Antibody Fv variants against RnfH

The target is protein RnfH from Pseudomonadota: MKIGVVYALPSRQSWLSIDVPEGTTVKEAIQKSGILNQFPEIDLETQKVGIFGKAAALDAVVEEGARIEIYRPITVDPKTVKRRAAPEAPAAGGTES

The starting Fv, with VH and VL each numbered sequentially: VH: QVQLQESGPGLVKPSETLSLTCTVSGFSIKGDFWHWVRQAPGKGLEWLGVIESRGEALYNTPFTSRLTISVDTSKNQFSLKLSSVTAADTAVYYCARDGTQYFDHWGQGTLVTVSS VL: EIVLTQSPDFQSVTPKEKVTITCRASQSVFNILHWYQQKPDQSPKLLIKHATQSVSGIPSRFSGSGSGTDFTLTINSLEAEDAATYYCQQGYDGLWTFGQGTKLEIK

Here is the predicted structure of the unmutated complex.
Amino acid sequence: MKIGVVYALPSRQSWLSIDVPEGTTVKEAIQKSGILNQFPEIDLETQKVGIFGKAAALDAVVEEGARIEIYRPITVDPKTVKRRAAPEAPAAGGTES
Amino acid sequence: QVQLQESGPGLVKPSETLSLTCTVSGFSIKGDFWHWVRQAPGKGLEWLGVIESRGEALYNTPFTSRLTISVDTSKNQFSLKLSSVTAADTAVYYCARDGTQYFDHWGQGTLVTVSS
Amino acid sequence: EIVLTQSPDFQSVTPKEKVTITCRASQSVFNILHWYQQKPDQSPKLLIKHATQSVSGIPSRFSGSGSGTDFTLTINSLEAEDAATYYCQQGYDGLWTFGQGTKLEIK
């Protein structure tokens, strides 16, 4: 069955189409797509994923034509957002969803 | 057997909206991804964008402000609208089916001329 | 954007000879590179998928090789009907691109 895997950054985006067996999970589909090779910074333990704008579990089974979306990490928007150092975000001011 | 056919006006005035429809036959458009590609006379191929059957699309960077791709699953069709056209948008427009990161089926193509 | 550069832009060739066309990607596309033939006033026709895989209904004289950044389409024993423009296309990232094309003419 055909599915899509998408990752978008402000300056770069990817939409990969792949064939997977029925019963394939979200995690397996992401791994099979090769998108982690394109974007080695993706960490599925910390980044949320979704299907059609809804959050999805990594162990959820995908349906034919699903568009799996990997969301970029949450960033703090202080006057220093361009620091680019991926430091430990401050617990109090570093997170928004 | 999957077949794709483009339809729409062959002549569009500058500054107006170019509108095309691709009719898919022999297969359902659900569960697949659908592309638009164009070719200016004497030039190479240019990918425009892709859509899936629930309406999510991705557009090539130069077209993000002018291009809309849409889908009508009840008619087994997907469509292209390109706003604010100029002579540079004169091209043969192809619809195509995604064959897993390549195009496995192409429409016949339709020439759209942008002229006063 | 992944730029695909084909070589040559144009080639005039003799029937029954071997022809090679190259495609170079500006970054690795692994094996996600495909070849099309386009005759005048016709839609593109898929020849080779995933760098090396044959396509049903395509004559066996067409073959593909390469991976990563360097790819080759080979036509063994060229036929007169092979006069066309040939394109490579990558589908590795979300901004799919084509090479500029290679026009083959038969002497």

All structures and binding effects here are computed predictions, not measurements.

The VH G31Q + VH T100N design shows weaker predicted binding than the starting Fv, which remains the baseline. VH G31 grazes target K2, E64 and G65, and VH T100 rests against target I18. The variant cannot be placed reliably, and either substitution could be responsible.

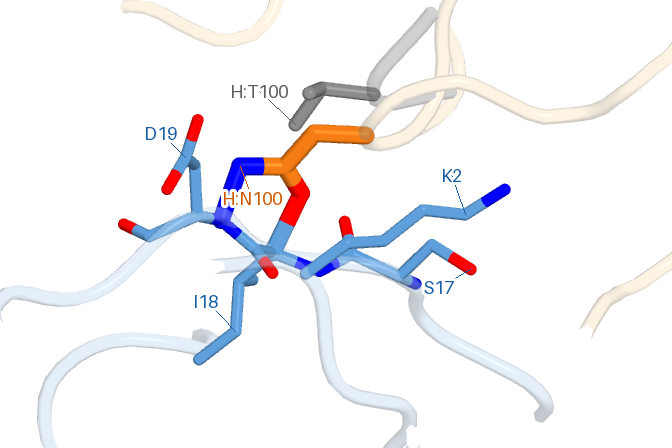
VH T100N with target K2, S17, I18 and D19; close-ups show the old side chain gray, the new one orange and target residues blue. Here and below, any dashes link polar atoms that lie close in one sampled model; the text goes by what most predictions agree on, which may be fewer bonds.

With VH Y59R, predicted binding is better, and this design becomes the baseline. The CDR-H2 tyrosine only brushes target Q13, and the arginine makes no lasting contact with the target, so the contacts do not explain the gain.

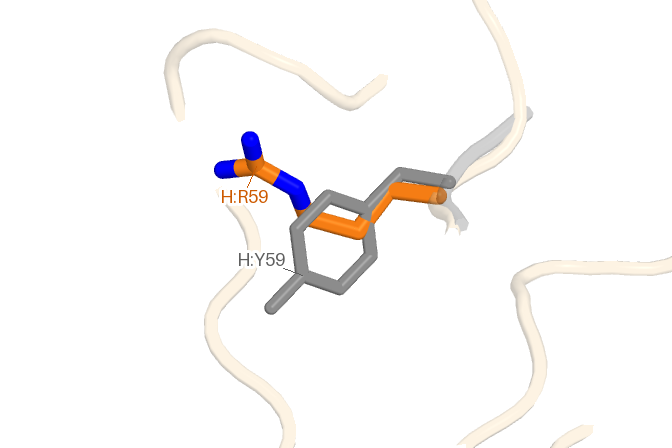
VH Y59R, with the old binder laid onto the new pose and no target residue near enough to draw.

VH R54G is predicted to strongly disfavor complex formation. The CDR-H2 arginine lies against F52 in a target loop, whereas the glycine variant has no dependable pose. Losing the side chain probably leaves that aromatic ring uncovered and may also loosen CDR-H2.

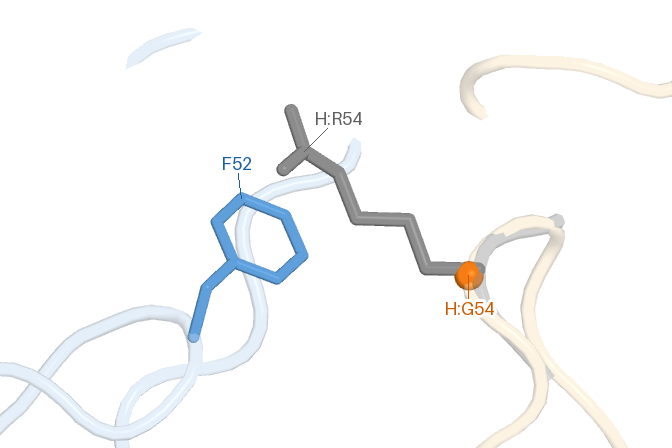
VH R54G beside target F52.

Modelled target engagement falls far below the baseline with VL D93P. In CDR-L3, the backbone of VL D93 hydrogen-bonds to target S14. Proline lacks an amide hydrogen and restricts backbone angles, either of which could disrupt that bond, though the variant's pose is too uncertain to tell.

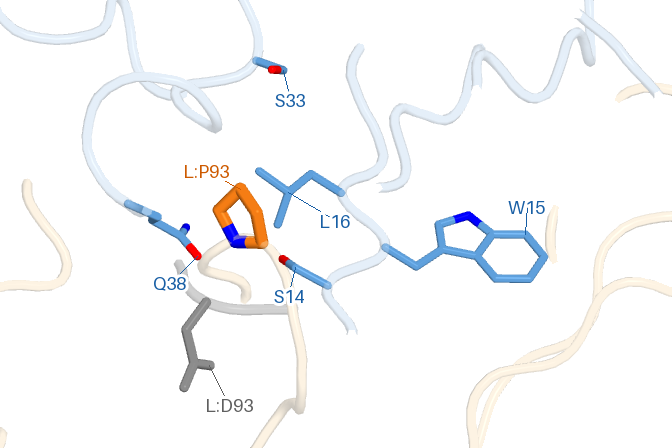
VL D93P laid onto the baseline pose, with target S14, W15, L16, S33 and Q38.

In this binder, VH D98Q sharply reduces predicted binding. The CDR-H3 aspartate hydrogen-bonds to target S17 and, through its backbone, to target K2. The glutamine variant has no settled placement. A longer, neutral side chain may fit poorly against the serine while giving up attraction to the lysine.

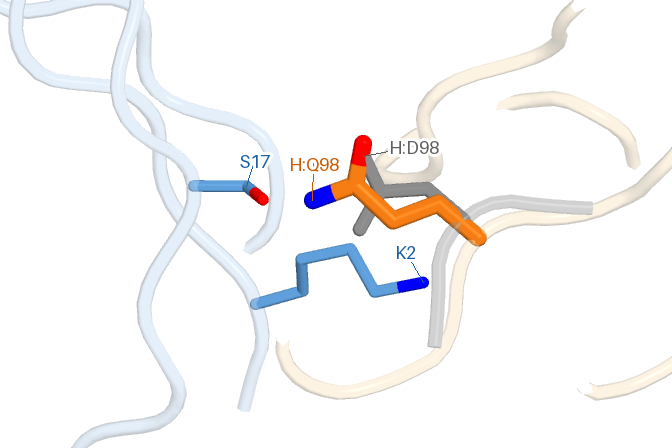
VH D98Q laid onto the baseline pose, with target K2 and S17.

The VH L58N design shows much weaker predicted binding. The CDR-H2 leucine sits against target Q13 and W15, and with asparagine the complex is poorly defined. The two side chains are similar in size, which suggests that nonpolar surface is what matters beside the tryptophan.

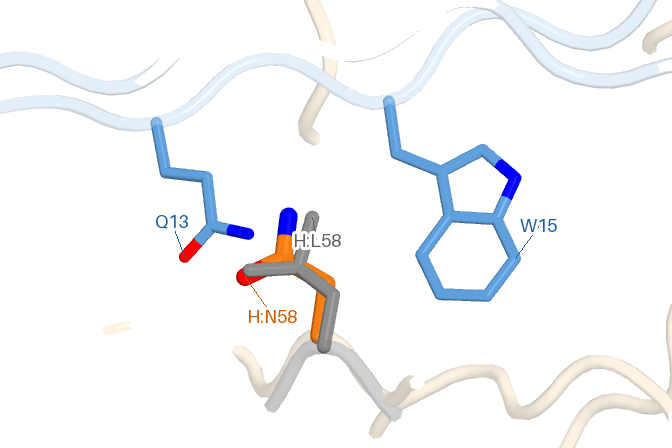
VH L58N laid onto the baseline pose, with target Q13 and W15.

With VH E56G, predicted binding is far better, and the substitution joins VH Y59R in the baseline. The CDR-H2 glutamate contacts target W15 and forms a salt bridge with target R67, while glycine hardly reaches either. VH E52 takes over the salt bridge and VH F33 gains contact with target G65, although the VH Q101 backbone loses its hydrogen bond to target S17. One reading is that the neighboring glutamates compete for the arginine, and removing this one lets the loop seat better.

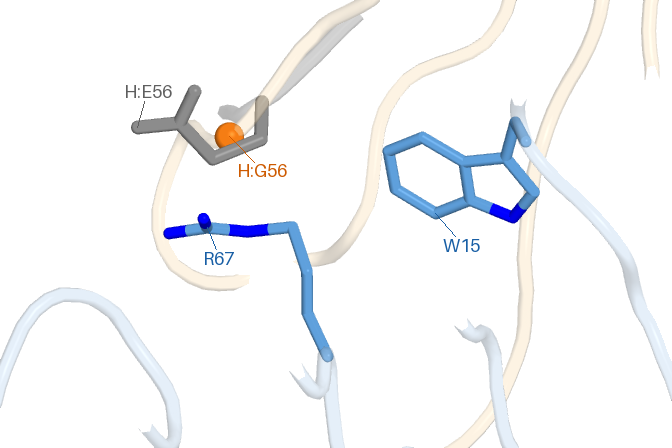
VH E56G with target W15 and R67.

VH T100V + VL L95D is expected to strongly disfavor complex formation. In the baseline, VH T100 lies along target S17, I18 and D19 and hydrogen-bonds to that aspartate, while VL L95 skims target Q13. No reliable pose emerges for the variant. Valine keeps threonine's shape without its hydroxyl, but the new charge in CDR-L3 could equally be the cause.

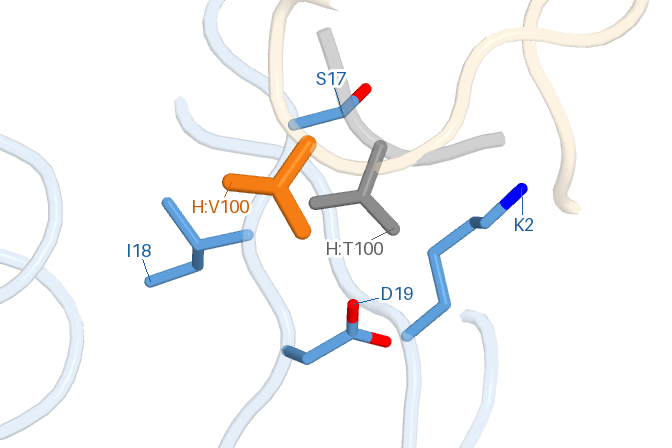
VH T100V with target K2, S17, I18 and D19.

Computed target engagement drops steeply with VH Q101M. This CDR-H3 glutamine has only marginal contact with target S17 and I18 in the baseline, and the methionine variant cannot be positioned with confidence. The contacts do not explain so large a loss, though a need for the polar amide is plausible.

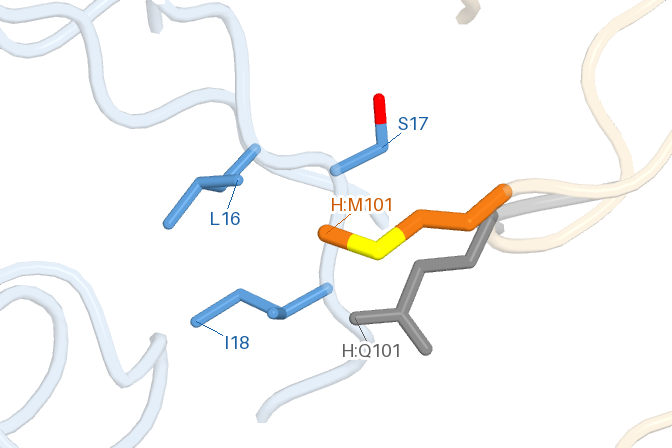
VH Q101M laid onto the baseline pose, with target L16, S17 and I18.

In this binder, VH G56F + VL G91Y greatly reduces predicted binding. VH G56 sits at the edge of target W15 and R67, and VL G91 just reaches target L16. The variant's pose is unresolved. Aromatic rings may not fit where these glycines sit, but neither substitution is tested alone.

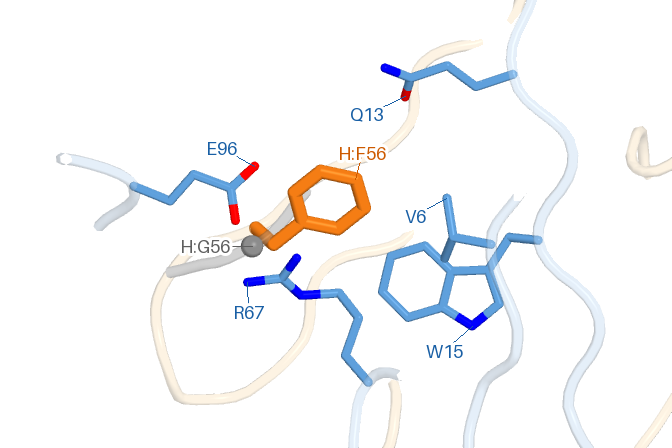
VH G56F with target V6, Q13, W15, R67 and E96.

The VL Y92L + VL W96F design shows reduced predicted binding. In CDR-L3, VL L92 keeps the backbone hydrogen bond to target Q38 but loses the tyrosine's packing against that helix residue, and VL F96 does not hold the tryptophan's contact with target S17. VH D98 gains a salt bridge to target K2, and VH Q101 gains contacts with target L16 and S17, apparently too little to offset the smaller side chains.

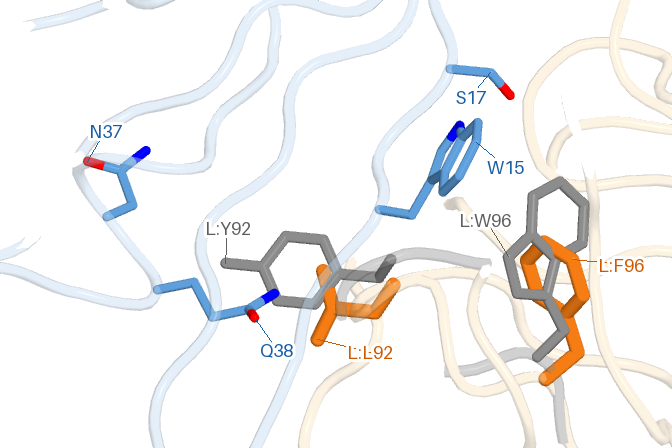
VL Y92L + VL W96F with target W15, S17, N37 and Q38.

With VH G99T, predicted binding is far worse. The CDR-H3 glycine makes only glancing contact with target K2, and the threonine variant yields no trustworthy pose. Direct contacts explain little here, but a branched side chain may distort the loop between VH D98 and VH T100.

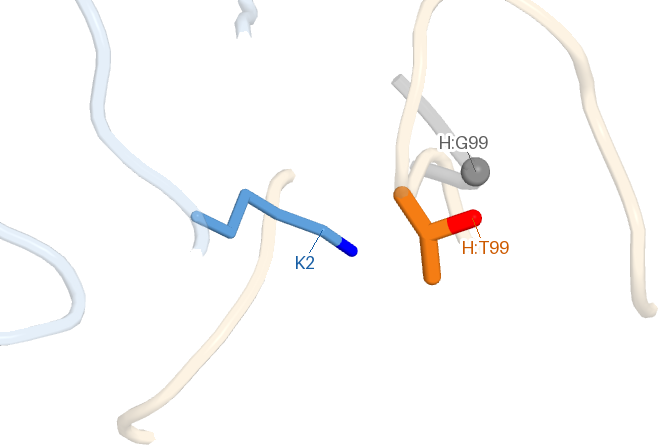
VH G99T laid onto the baseline pose, with target K2.

VH G31S + VL L95T is predicted to favor complex formation, and both substitutions enter the baseline. Where glycine only grazes the target, VH S31 in CDR-H1 rests against target E64 and hydrogen-bonds to it. VL T95, like the leucine, just skims target Q13. The pose also shifts: VH D98 forms a salt bridge with target K2, VH R97 no longer sits close to that like charge, and VH Q101 contacts target L16 and bonds to the backbone of target W15. A small hydroxyl donor suits the target's carboxylate, but the gain cannot be assigned to serine alone.

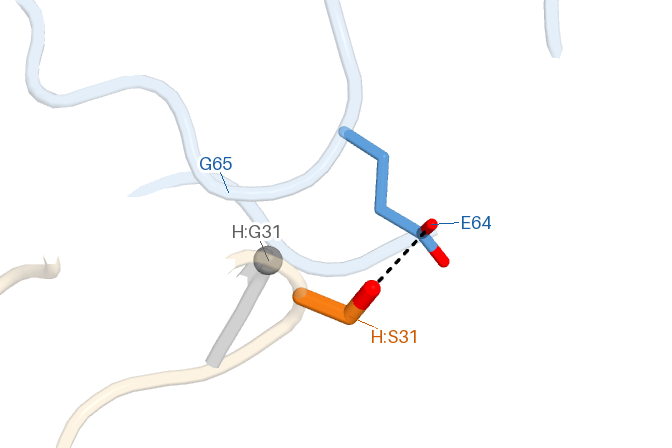
VH G31S with target E64 and G65.

Modelled target engagement is far below the new baseline with VH E52A + VL W96S. VH E52 contacts target W15 and F52 and holds the salt bridge to target R67, while VL W96 now leans on target W15. The variant has no well-defined pose. Loss of the charge pair, of packing around the target tryptophan, or of both could account for this.

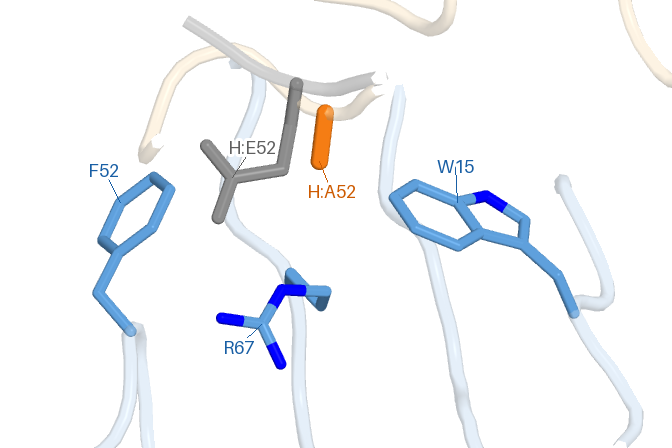
VH E52A laid onto the baseline pose, with target W15, F52 and R67.

In this binder, VH E52W + VH Q101L severely reduces predicted binding. VH E52 pairs with target R67, and VH Q101 hydrogen-bonds to the target backbone at W15 and S17 and to the side chain of that serine. The variant's placement is uncertain, but neither new side chain can reproduce those interactions, and tryptophan may also crowd the site.

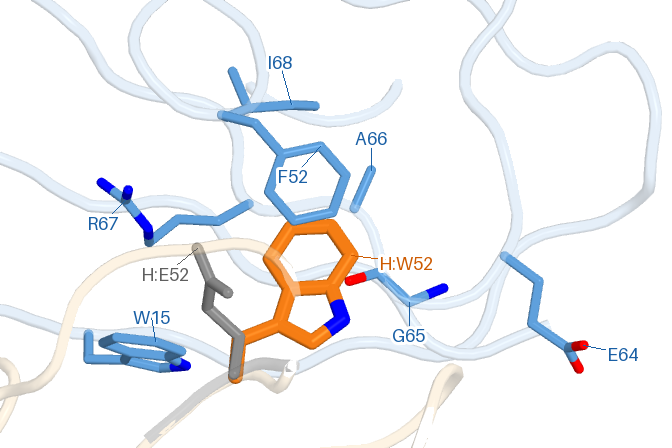
VH E52W laid onto the baseline pose, with target W15, F52 and E64 through I68.

The VH F33H + VH A57W design shows much poorer predicted binding. VH F33 in CDR-H1 covers target K2, I3, G4, W15, S17 and G65, whereas VH A57 scarcely meets target W15. The new contacts cannot be modelled reliably. Histidine may be too polar for that broad patch, or the added tryptophan too bulky for CDR-H2.

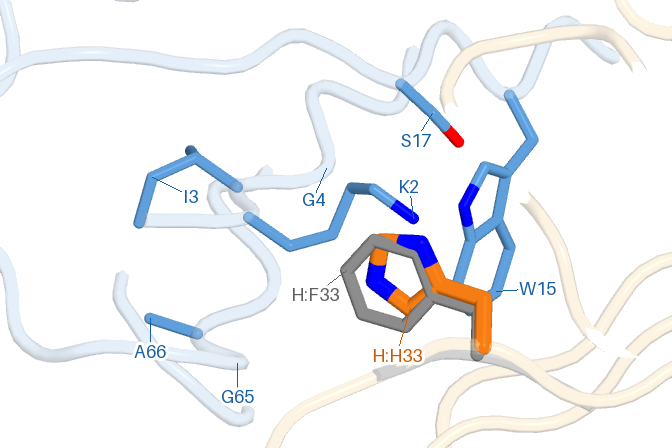
VH F33H laid onto the baseline pose, with target K2, I3, G4, W15, S17, G65 and A66.

With VL G94Q, predicted binding is much worse. The CDR-L3 glycine shares a backbone-to-backbone hydrogen bond with target W15. Glutamine loses it and only brushes target Q13 and S14. The VH Q101 side chain also loses its hydrogen bonds to target W15 and S17, although its backbone gains one to that serine. Glycine probably allows the loop shape needed to meet this strand.

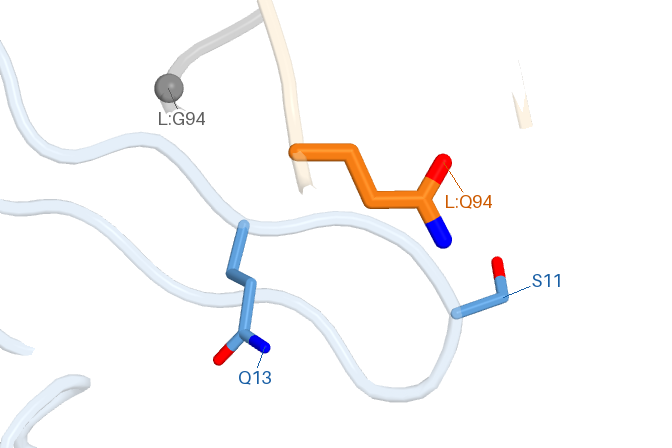
VL G94Q with target S11 and Q13, the old binder laid onto the new pose.

VH R54M is predicted to leave complex formation about the same, and it is not carried forward. Methionine lies against target F52 as arginine does, while VH T100 loses contact with target S17. Together with the large loss for glycine, this suggests that the position needs a long side chain for packing more than a positive charge.

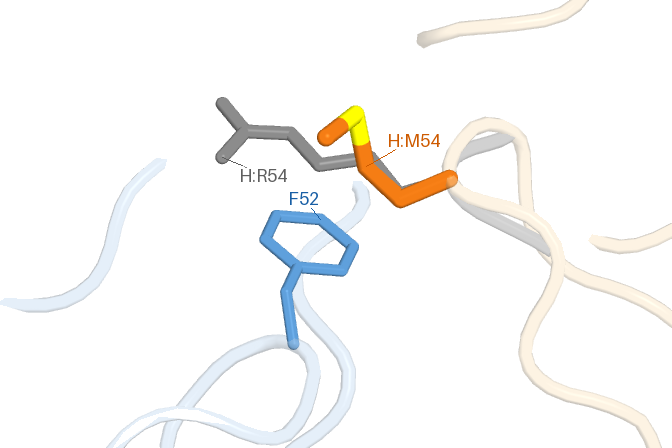
VH R54M with target F52, the old binder laid onto the new pose.

The best design in the series carries VH G31S + VH E56G + VH Y59R + VL L95T and is predicted to bind far better than the starting Fv, with a confidently modelled interface.

Its sequence: VH: QVQLQESGPGLVKPSETLSLTCTVSGFSIKSDFWHWVRQAPGKGLEWLGVIESRGGALRNTPFTSRLTISVDTSKNQFSLKLSSVTAADTAVYYCARDGTQYFDHWGQGTLVTVSS VL: EIVLTQSPDFQSVTPKEKVTITCRASQSVFNILHWYQQKPDQSPKLLIKHATQSVSGIPSRFSGSGSGTDFTLTINSLEAEDAATYYCQQGYDGTWTFGQGTKLEIK

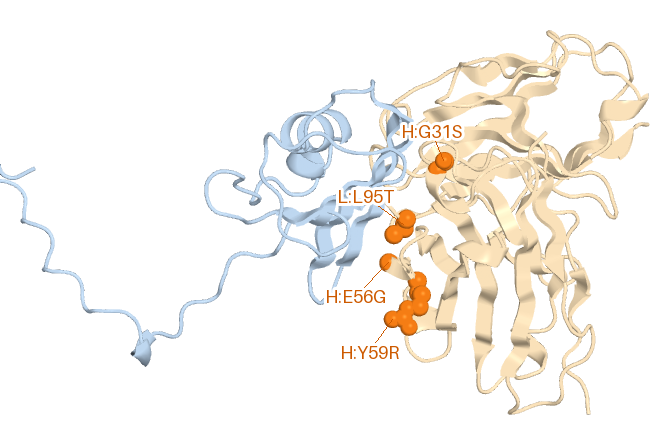
The final complex, with the target pale blue, the binder pale orange and side chains that differ from the start as orange spheres.

The predictions favor a binder that combines nonpolar packing around target W15 with hydrogen bonds along the same strand. An aromatic VH F33, aliphatic VH V50 and VH L58, and VL W96 supply the packing. The VH Q101 amide and the backbones of VL D93 and VL G94 supply hydrogen bonds, with VH T100 lying farther along the strand. Acidic side chains meet the target's positive charges: VH D32 and VH D98 at target K2, and VH E52 at target R67. Around these, the favored design has a long side chain at VH 54 against target F52, VL Y92 against target Q38, and a small donor at VH 31 beside target E64. Glycine is preferred to glutamate at VH 56, and arginine to tyrosine at VH 59, the latter for no evident reason.

The predictions disfavor replacing the glycines at VH 99 and VL 94, placing proline at VL 93, removing the side chain at VH 54, making VH 58 polar or VH 101 nonpolar, and exchanging VH D98 for glutamine. Added aromatic bulk at VH 52, VH 56, VH 57 and VL 91 also fares poorly, though that evidence comes only from paired substitutions.